A minibinder for a deazaflavin-dependent oxidoreductase

The surface this binder covers is built from the target's N-terminal helix, the loop that follows it, several strands and a methionine-rich helical stretch near the C-terminus. The target is a nitroreductase family deazaflavin-dependent oxidoreductase from Micromonospora, and the binder is a 65-residue protein with three helices. All structures and binding outcomes described here are computed, not measured.

Target sequence: MDTMDPAEFNADVVERFRAGGGQVGGPLADTPLILVHHIGRRSGVERVVPLAYLSRPHGRFLIVAANGGSETHPAWYYNLKANPEVTVEVGTETFRVVARQLNAAERSALWPTIVEMAPAVGMFQSMTDRAIPVFVLTPQGRLGARCDTC

Starting binder: MSKKLSEAAQLYSFLGPEYSPEEAEKELEKNKKFLKKNPELAKKWKELFKRMRKANKEIKDYLNQ

In silico complex, binder last:
């Protein structure tokens, strides 16, 4: 019925994320959350989705389009494919990233690490023939080179 | 970062913030023939959805405080 409306639920998480400087608290304490501002491929309307992420070297992030093991990708997947340069919020910082879907070889190489950190993803993958997509989000900037001159 | 994500984080994020646990369960039950041939997996599915519902309720209750 209405008790589990995803849009209202996500809006509450976003509100708490912003009020708490990137920390939602409670059951999501210590959860690395990223707000992804994805752009509707048809409407052009910017929308915000809160996702857990996994860190990668050089300030990159992984996000996983598991969609609960569904046979369809989430809407934000299609939006990121169509408009990959997007704004994200992490902690109190807001900045630009480029989203890129990992190819089959890259995904295969990282999948054990992803499942080790998030075992539920392995369960969701076992429930669908869809290869669950993984995006890497790369900050626009010089994150990897900034300290070389220090 | 070497720590596993919390169960709530895993279930919230990987359920797909566009689906409720009820909608996700409905989608996965479309695989009835496969699940009938795999009863151990079907049991794990039921347990996973119970945990997802509980996790989402706990998060929602917390946010409403």
């Amino acid at each position: 019925m209405d008790t589990m409306d995803p849009a209202e639920f996500n809006a509450d998480v976003v509100e708490r994320f912003r009020a708490g400087g990137g920390q939602v608290g409670g059951p999501l304490a210590d959860t690395p959350l990223i707000l992804v501002h994805h752009i509707g491929r048809r409407s052009g309307v910017e929308r915000v989705v809160p996702l857990a992420y996994l860190s990668r070297p050089h300030g990159r992030f992984l996000i996983v389009a598991a969609n609960g093991g569904s046979e369809t990708h989430p809407a934000w997947y299609y939006n990121l494919k169509a408009n990959p340069e997007v704004t994200v919020e992490v902690g109190t910082e807001t900045f630009r990233v480029v989203a890129r879907q990992l190819n089959a070889a890259e995904r295969s190489a990282l999948w054990p690490t992803i499942v080790e950190m998030a075992p539920a993803v392995g369960m969701f993958q076992s429930m669908t023939d869809r290869a669950i997509p993984v995006f890497v989000l790369t900050p626009q900037g010089r994150l990897g080179a900034r300290c070389d001159t220090c | 970062m070497s720590k596993k994500l919390s169960e709530a984080a895993q279930l919230y994020s990987f359920l797909g913030p566009e689906y409720s646990p009820e909608e996700a369960e409905k989608e996965l039950e479309k695989n009835k023939k496969f699940l009938k041939k795999n009863p151990e997996l079907a049991k794990k599915w039921k347990e996973l959805f119970k945990r997802m519902r509980k996790a989402n309720k706990e998060i929602k209750d917390y946010l409403n405080q």

In the starting model, the binder's first helix places Y12 against target F9, V13 and P50, and F14 among target V64, A66, A118, V121 and F124. Its third helix runs from target M123 and M127 across to target F9 and R16. Each variant is made from the current lead, the best design so far, and compared with it. Substitutions always refer to the binder.

The first variant, I59D, replaces a third-helix isoleucine that rests on target F9, P27 and L28. The predicted verdict is a severely impaired binder. The model finds no reliable placement for it, probably because a charged carboxylate is costly to bury against these nonpolar side chains.

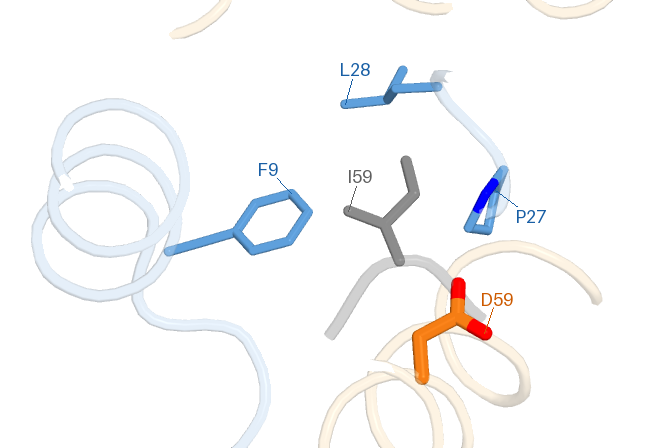
I59D laid onto the earlier pose beside target F9, P27 and L28, with the old side chain gray, the new one orange and target residues blue. Each close-up shows one of several predicted models, with close polar atoms joined by dashes; the text follows the consensus of the predictions, so the two can differ.

N64A alters the end of the same helix, where the asparagine has no lasting contact with the target. With this substitution, the binder is expected to bind about as strongly. Alanine makes no steady contact either, so the position seems to contribute little. The starting design remains the current lead.

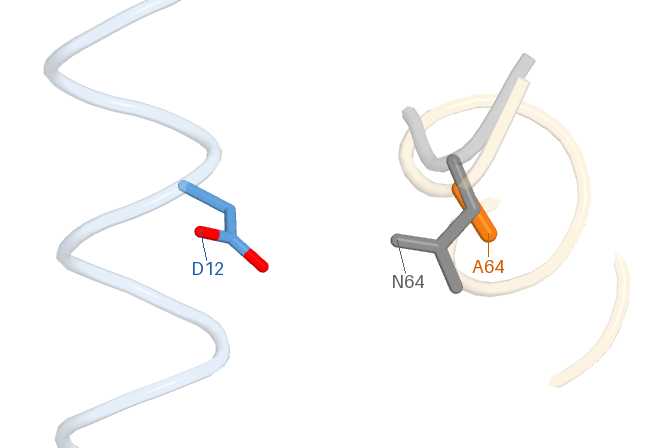
N64A, shown with target D12.

L28K changes a second-helix leucine that touches target G69. Following the substitution, the modelled complex is about equally stable. The lysine does not engage the target, and small gains and losses elsewhere appear to cancel.

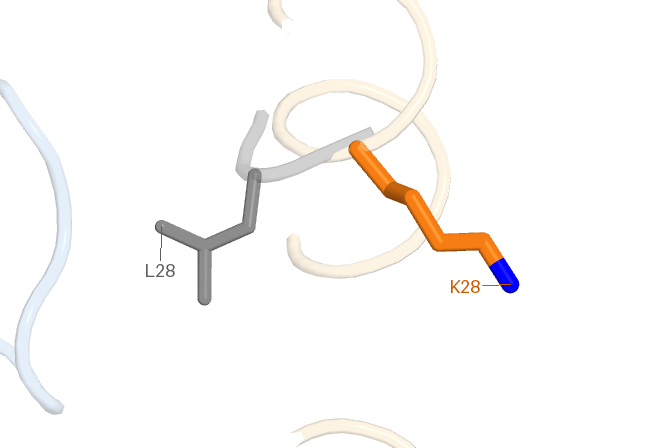
L28K, with the old binder laid onto the new pose and no target residue near enough to draw.

K4M lies in the binder's opening loop, where the lysine leans on target M117 and P119. The prediction is an equivalent binder. Methionine keeps the same partners, which suggests that the contact uses the hydrocarbon part of lysine and does not need its charge.

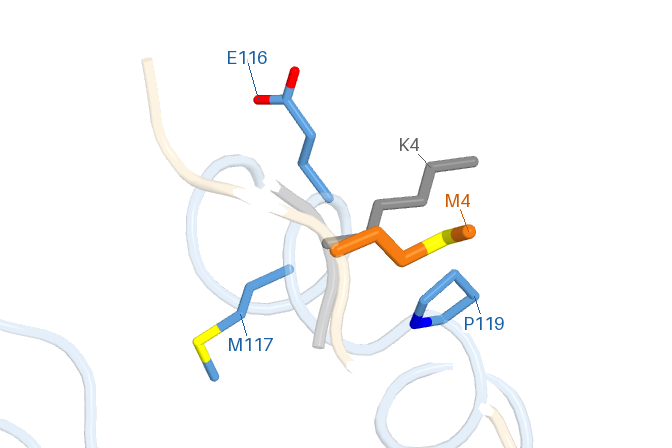
K4M beside target E116, M117 and P119.

L63Y replaces a leucine near the binder's C-terminus that lies against target F9, D12 and R16. The binder is predicted to bind less strongly, and its position on the target becomes uncertain. Tyrosine's extra length or its polar hydroxyl may be hard to accommodate here.

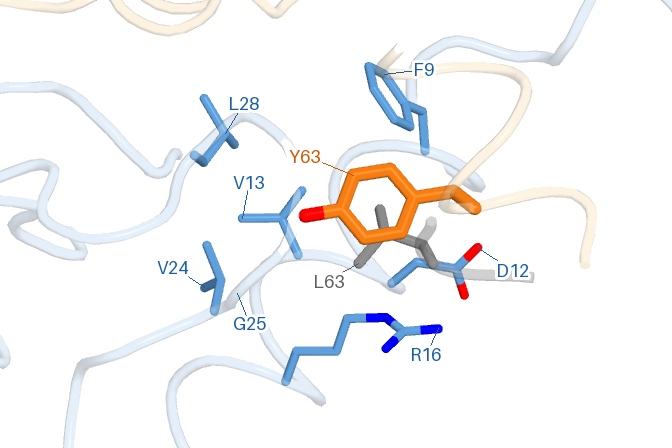
L63Y among target F9, D12, V13, R16, V24, G25 and L28.

L63F puts a different ring in place of that leucine. The computed complex is about as stable as the current lead's. Phenylalanine keeps the leucine's partners, adds target V13 and V24, and hydrogen-bonds through its backbone to target R16, while binder Y62 loses its hold on that arginine. Since a plain ring is tolerated, the hydroxyl is the likelier source of tyrosine's trouble.

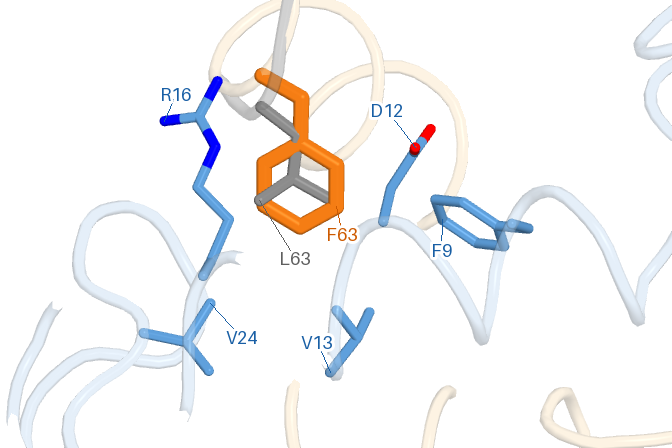
L63F among target F9, D12, V13, R16 and V24.

K4H returns to the lysine lying on target M117 and P119. The modelled verdict is a comparable binder. Histidine keeps M117, gives up P119 and hydrogen-bonds to the backbone of target E116, apparently an even trade. None of the substitutions so far is carried forward.

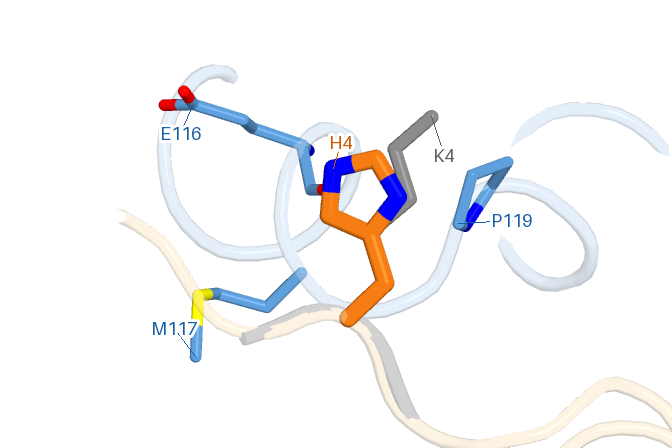
K4H beside target E116, M117 and P119.

W45Y exchanges a third-helix tryptophan that rests on target M127. So edited, the binder is predicted to bind more strongly, and it becomes the current lead. Tyrosine keeps the contact and adds a hydrogen bond to the backbone of M127, while binder S6 gains one to the backbone of target P27. A ring with a polar tip plausibly suits a site offering both a methionine side chain and accessible backbone, although the distant adjustments may share the credit.

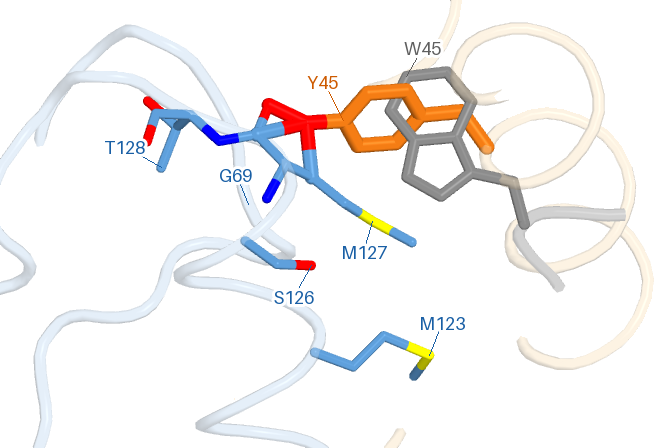
W45Y with target G69, M123, S126, M127 and T128.

Y45D replaces that new tyrosine, with its packing and hydrogen bond to target M127. The complex is predicted to be far less stable, and no dependable arrangement emerges. Aspartate is short and charged, and probably cannot cover the methionine as either aromatic residue does. Y45 stays.

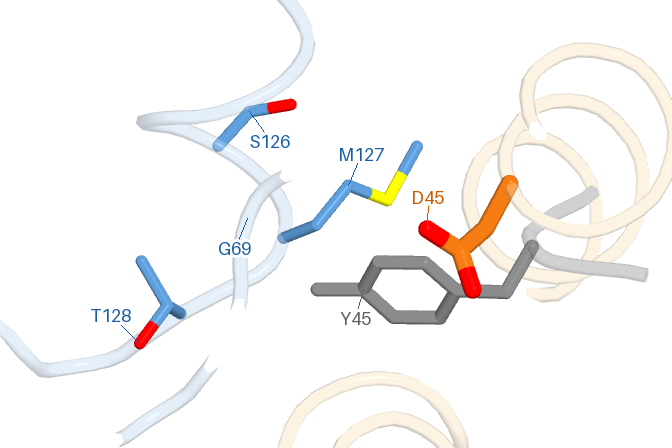
Y45D with target G69, S126, M127 and T128.

L63D revisits a leucine that now touches target F9, D12, V13 and R16, with a backbone hydrogen bond to R16. The computed verdict is a much poorer binder, one the model cannot place with confidence. Although the nearby arginine might seem to invite an acid, aspartate removes nonpolar cover from F9 and V13 and may be repelled by target D12.

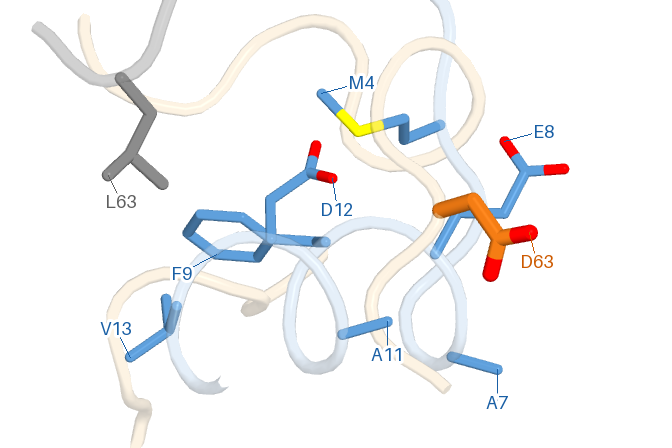
L63D laid onto the earlier pose, with target M4, A7, E8, F9, A11, D12 and V13.

Y12T shortens a first-helix tyrosine that contacts target F9, N10, V13, L28 and P50 and hydrogen-bonds to N10. The binder is expected to bind about as strongly as before. Threonine retains only F9, so the contacts do not explain the result; a well-connected residue is not always an indispensable one. The current lead keeps Y12.

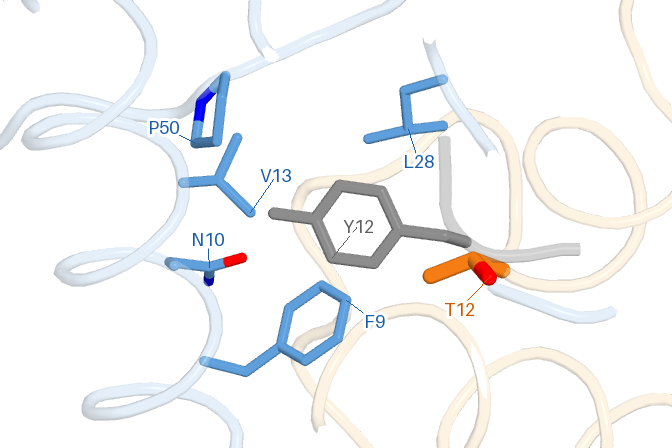
Y12T with target F9, N10, V13, L28 and P50.

R51F changes a third-helix arginine that only grazes target M123. After this substitution, the modelled complex is far less stable and has no well-defined geometry. So marginal a contact cannot account for the loss. An exposed aromatic ring might disturb the binder's own helices or their fit, but that is conjecture.

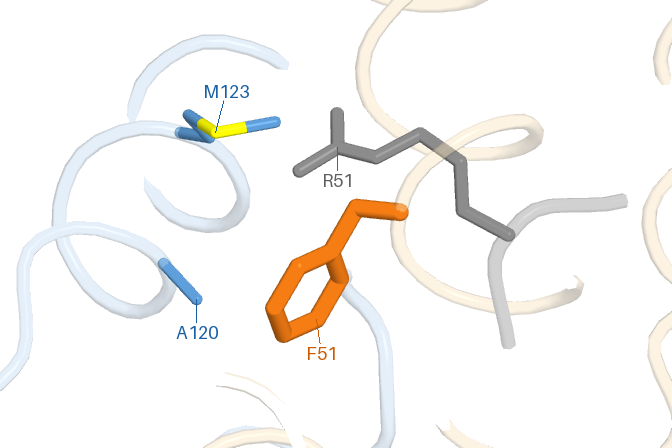
R51F near target A120 and M123.

F49Q replaces a phenylalanine in the same helix that has no persistent target contact. The prediction is an impaired binder. Glutamine also stays clear of the target, yet distant contacts loosen: binder L5 leaves target T31 and M117, and binder S6 loses its hydrogen bond. The phenylalanine may support the binder's fold and so position other residues.

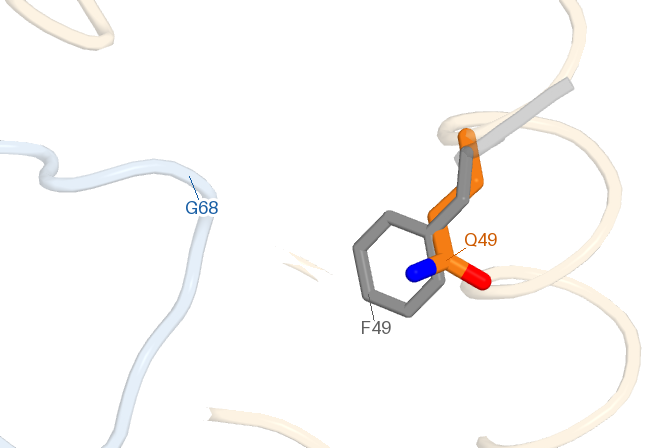
F49Q, shown with target G68.

S6V alters the loop serine that hydrogen-bonds to the backbone of target P27. With valine here, the binder is predicted to bind less strongly. The new side chain cannot form that bond and finds no steady partner, while binder L5 and Q10 also lose packing. A branched nonpolar residue may fit poorly at the approach to the first helix.

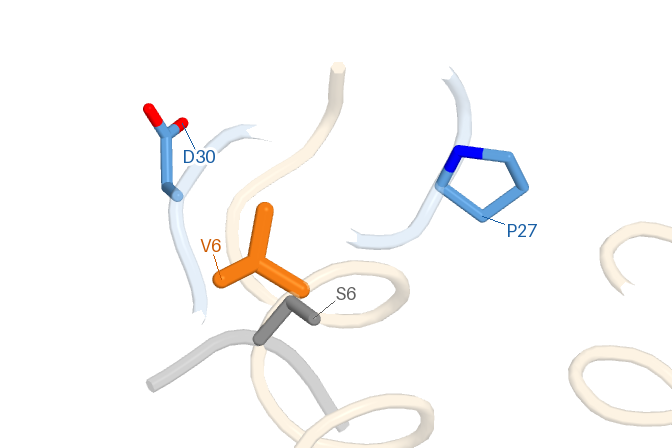
S6V near target P27 and D30.

I59A trims the isoleucine that sits against target F9, P27 and L28. The resulting complex is predicted to be much less stable, with no trustworthy binding geometry. Alanine brings no charge, so together with I59D this suggests that the site needs nonpolar bulk to fill it.

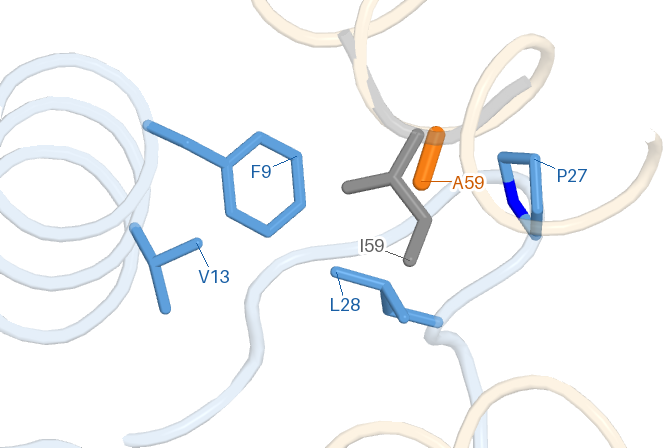
I59A with target F9, V13, P27 and L28.

L63E again replaces the leucine that meets target F9, D12, V13 and R16. The modelled verdict is a badly weakened binder whose placement is unresolved. The longer acid does not rescue the position. Leucine and phenylalanine are accepted while tyrosine and both acids are not, which points to a preference for a wholly nonpolar side chain.

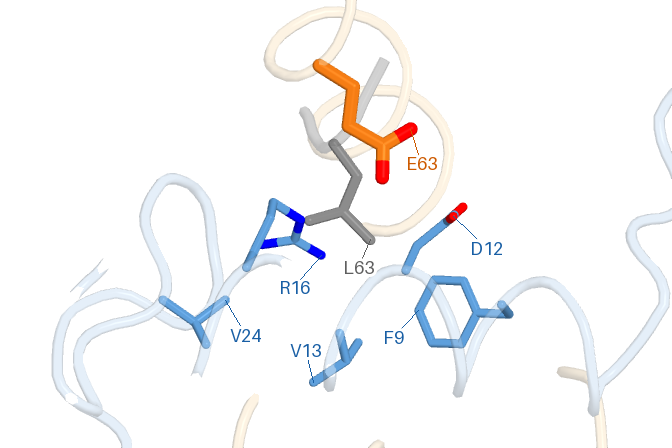
L63E among target F9, D12, V13, R16 and V24.

L11S changes a first-helix leucine that lies on target F124. The binder is predicted to bind more strongly, and this variant, carrying W45Y/L11S, becomes the current lead. Serine itself makes no steady contact, but binder A8 now touches target P27, binder S13 hydrogen-bonds to the backbone of target A52, and binder F14 reaches target A66. Removing bulk may let the helix seat better. The hydrogen bond from binder S6 disappears, so its loss alone probably does not explain S6V.

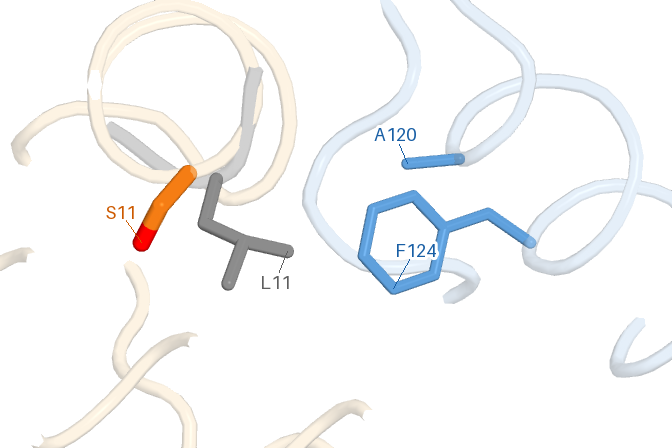
L11S near target A120 and F124.

E27M replaces a second-helix glutamate that sits close to the like-charged target E71. Following this substitution, the computed complex is far more stable, and the variant becomes the current lead. Methionine lies against target G68, and binder N31 gains a hydrogen bond to that glycine's backbone. Binder L5 and Y12 reach target L54 and L28 respectively, while binder Y45 and F49 leave target M127. Relief of charge repulsion and new packing probably both help, though this variant cannot separate them.

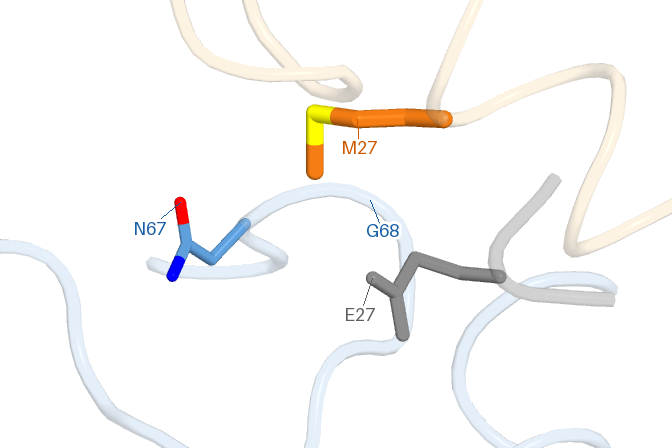
E27M with the old binder laid onto the new pose, beside target N67 and G68.

E18H alters the loop between the first two helices, where the glutamate lightly brushes target P6, N10, H38, V49, P74, A75 and W76. The binder is expected to bind far less strongly, and the substitution is not kept. Histidine rests on target P6 and the whole binder shifts, undoing the contacts that binder L5, Y12 and N31 gained with E27M. The glutamate may help set the loop's position, although its faint contacts leave the reason uncertain.

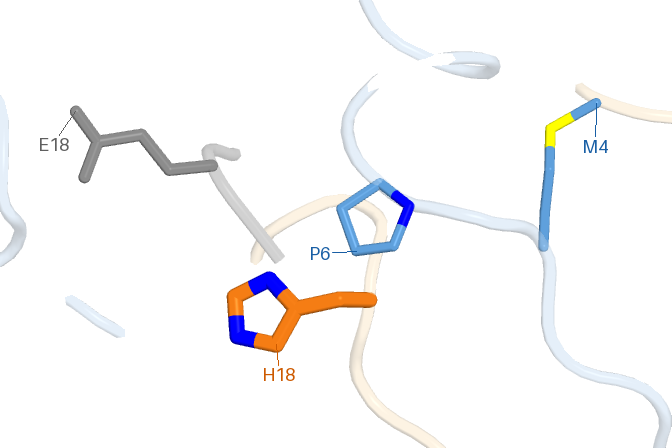
E18H with the old binder laid onto the new pose, beside target M4 and P6.

The best design overall is L11S/E27M/W45Y. It is predicted to bind far better than the starting binder, and its interface is modelled with confidence.

Final binder: MSKKLSEAAQSYSFLGPEYSPEEAEKMLEKNKKFLKKNPELAKKYKELFKRMRKANKEIKDYLNQ

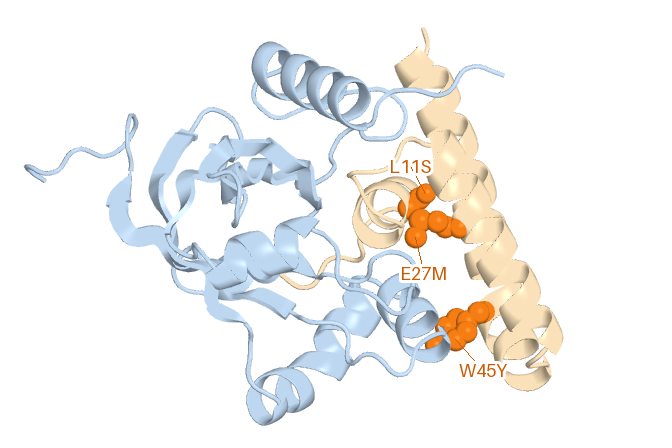
The final complex, with the target pale blue, the binder pale orange and the side chains that differ from the start as orange spheres.

The predictions favor a binder that covers the nonpolar surface around target F9, V13, P27 and L28. This calls for a bulky hydrophobic residue such as isoleucine at binder position 59, and leucine or phenylalanine at 63. Binder Y62, beside target R16, and binder F14, among target V64, A66, V121 and F124, are also prominent in the final model, but neither is tested by substitution.

The predicted gains come from a small serine at binder position 11, an uncharged methionine at 27 facing target G68, and a tyrosine at 45, which in the final model lies on target G122 and M123. Binder positions 4, 12, 28 and 64 tolerate the replacements tried.

The models argue against acids at binder positions 45, 59 and 63 or near target E71, against alanine at 59 and against tyrosine at 63. They also favor keeping binder S6, E18, F49 and R51, whose replacement weakens predicted binding even though their direct contact with the target is modest or absent.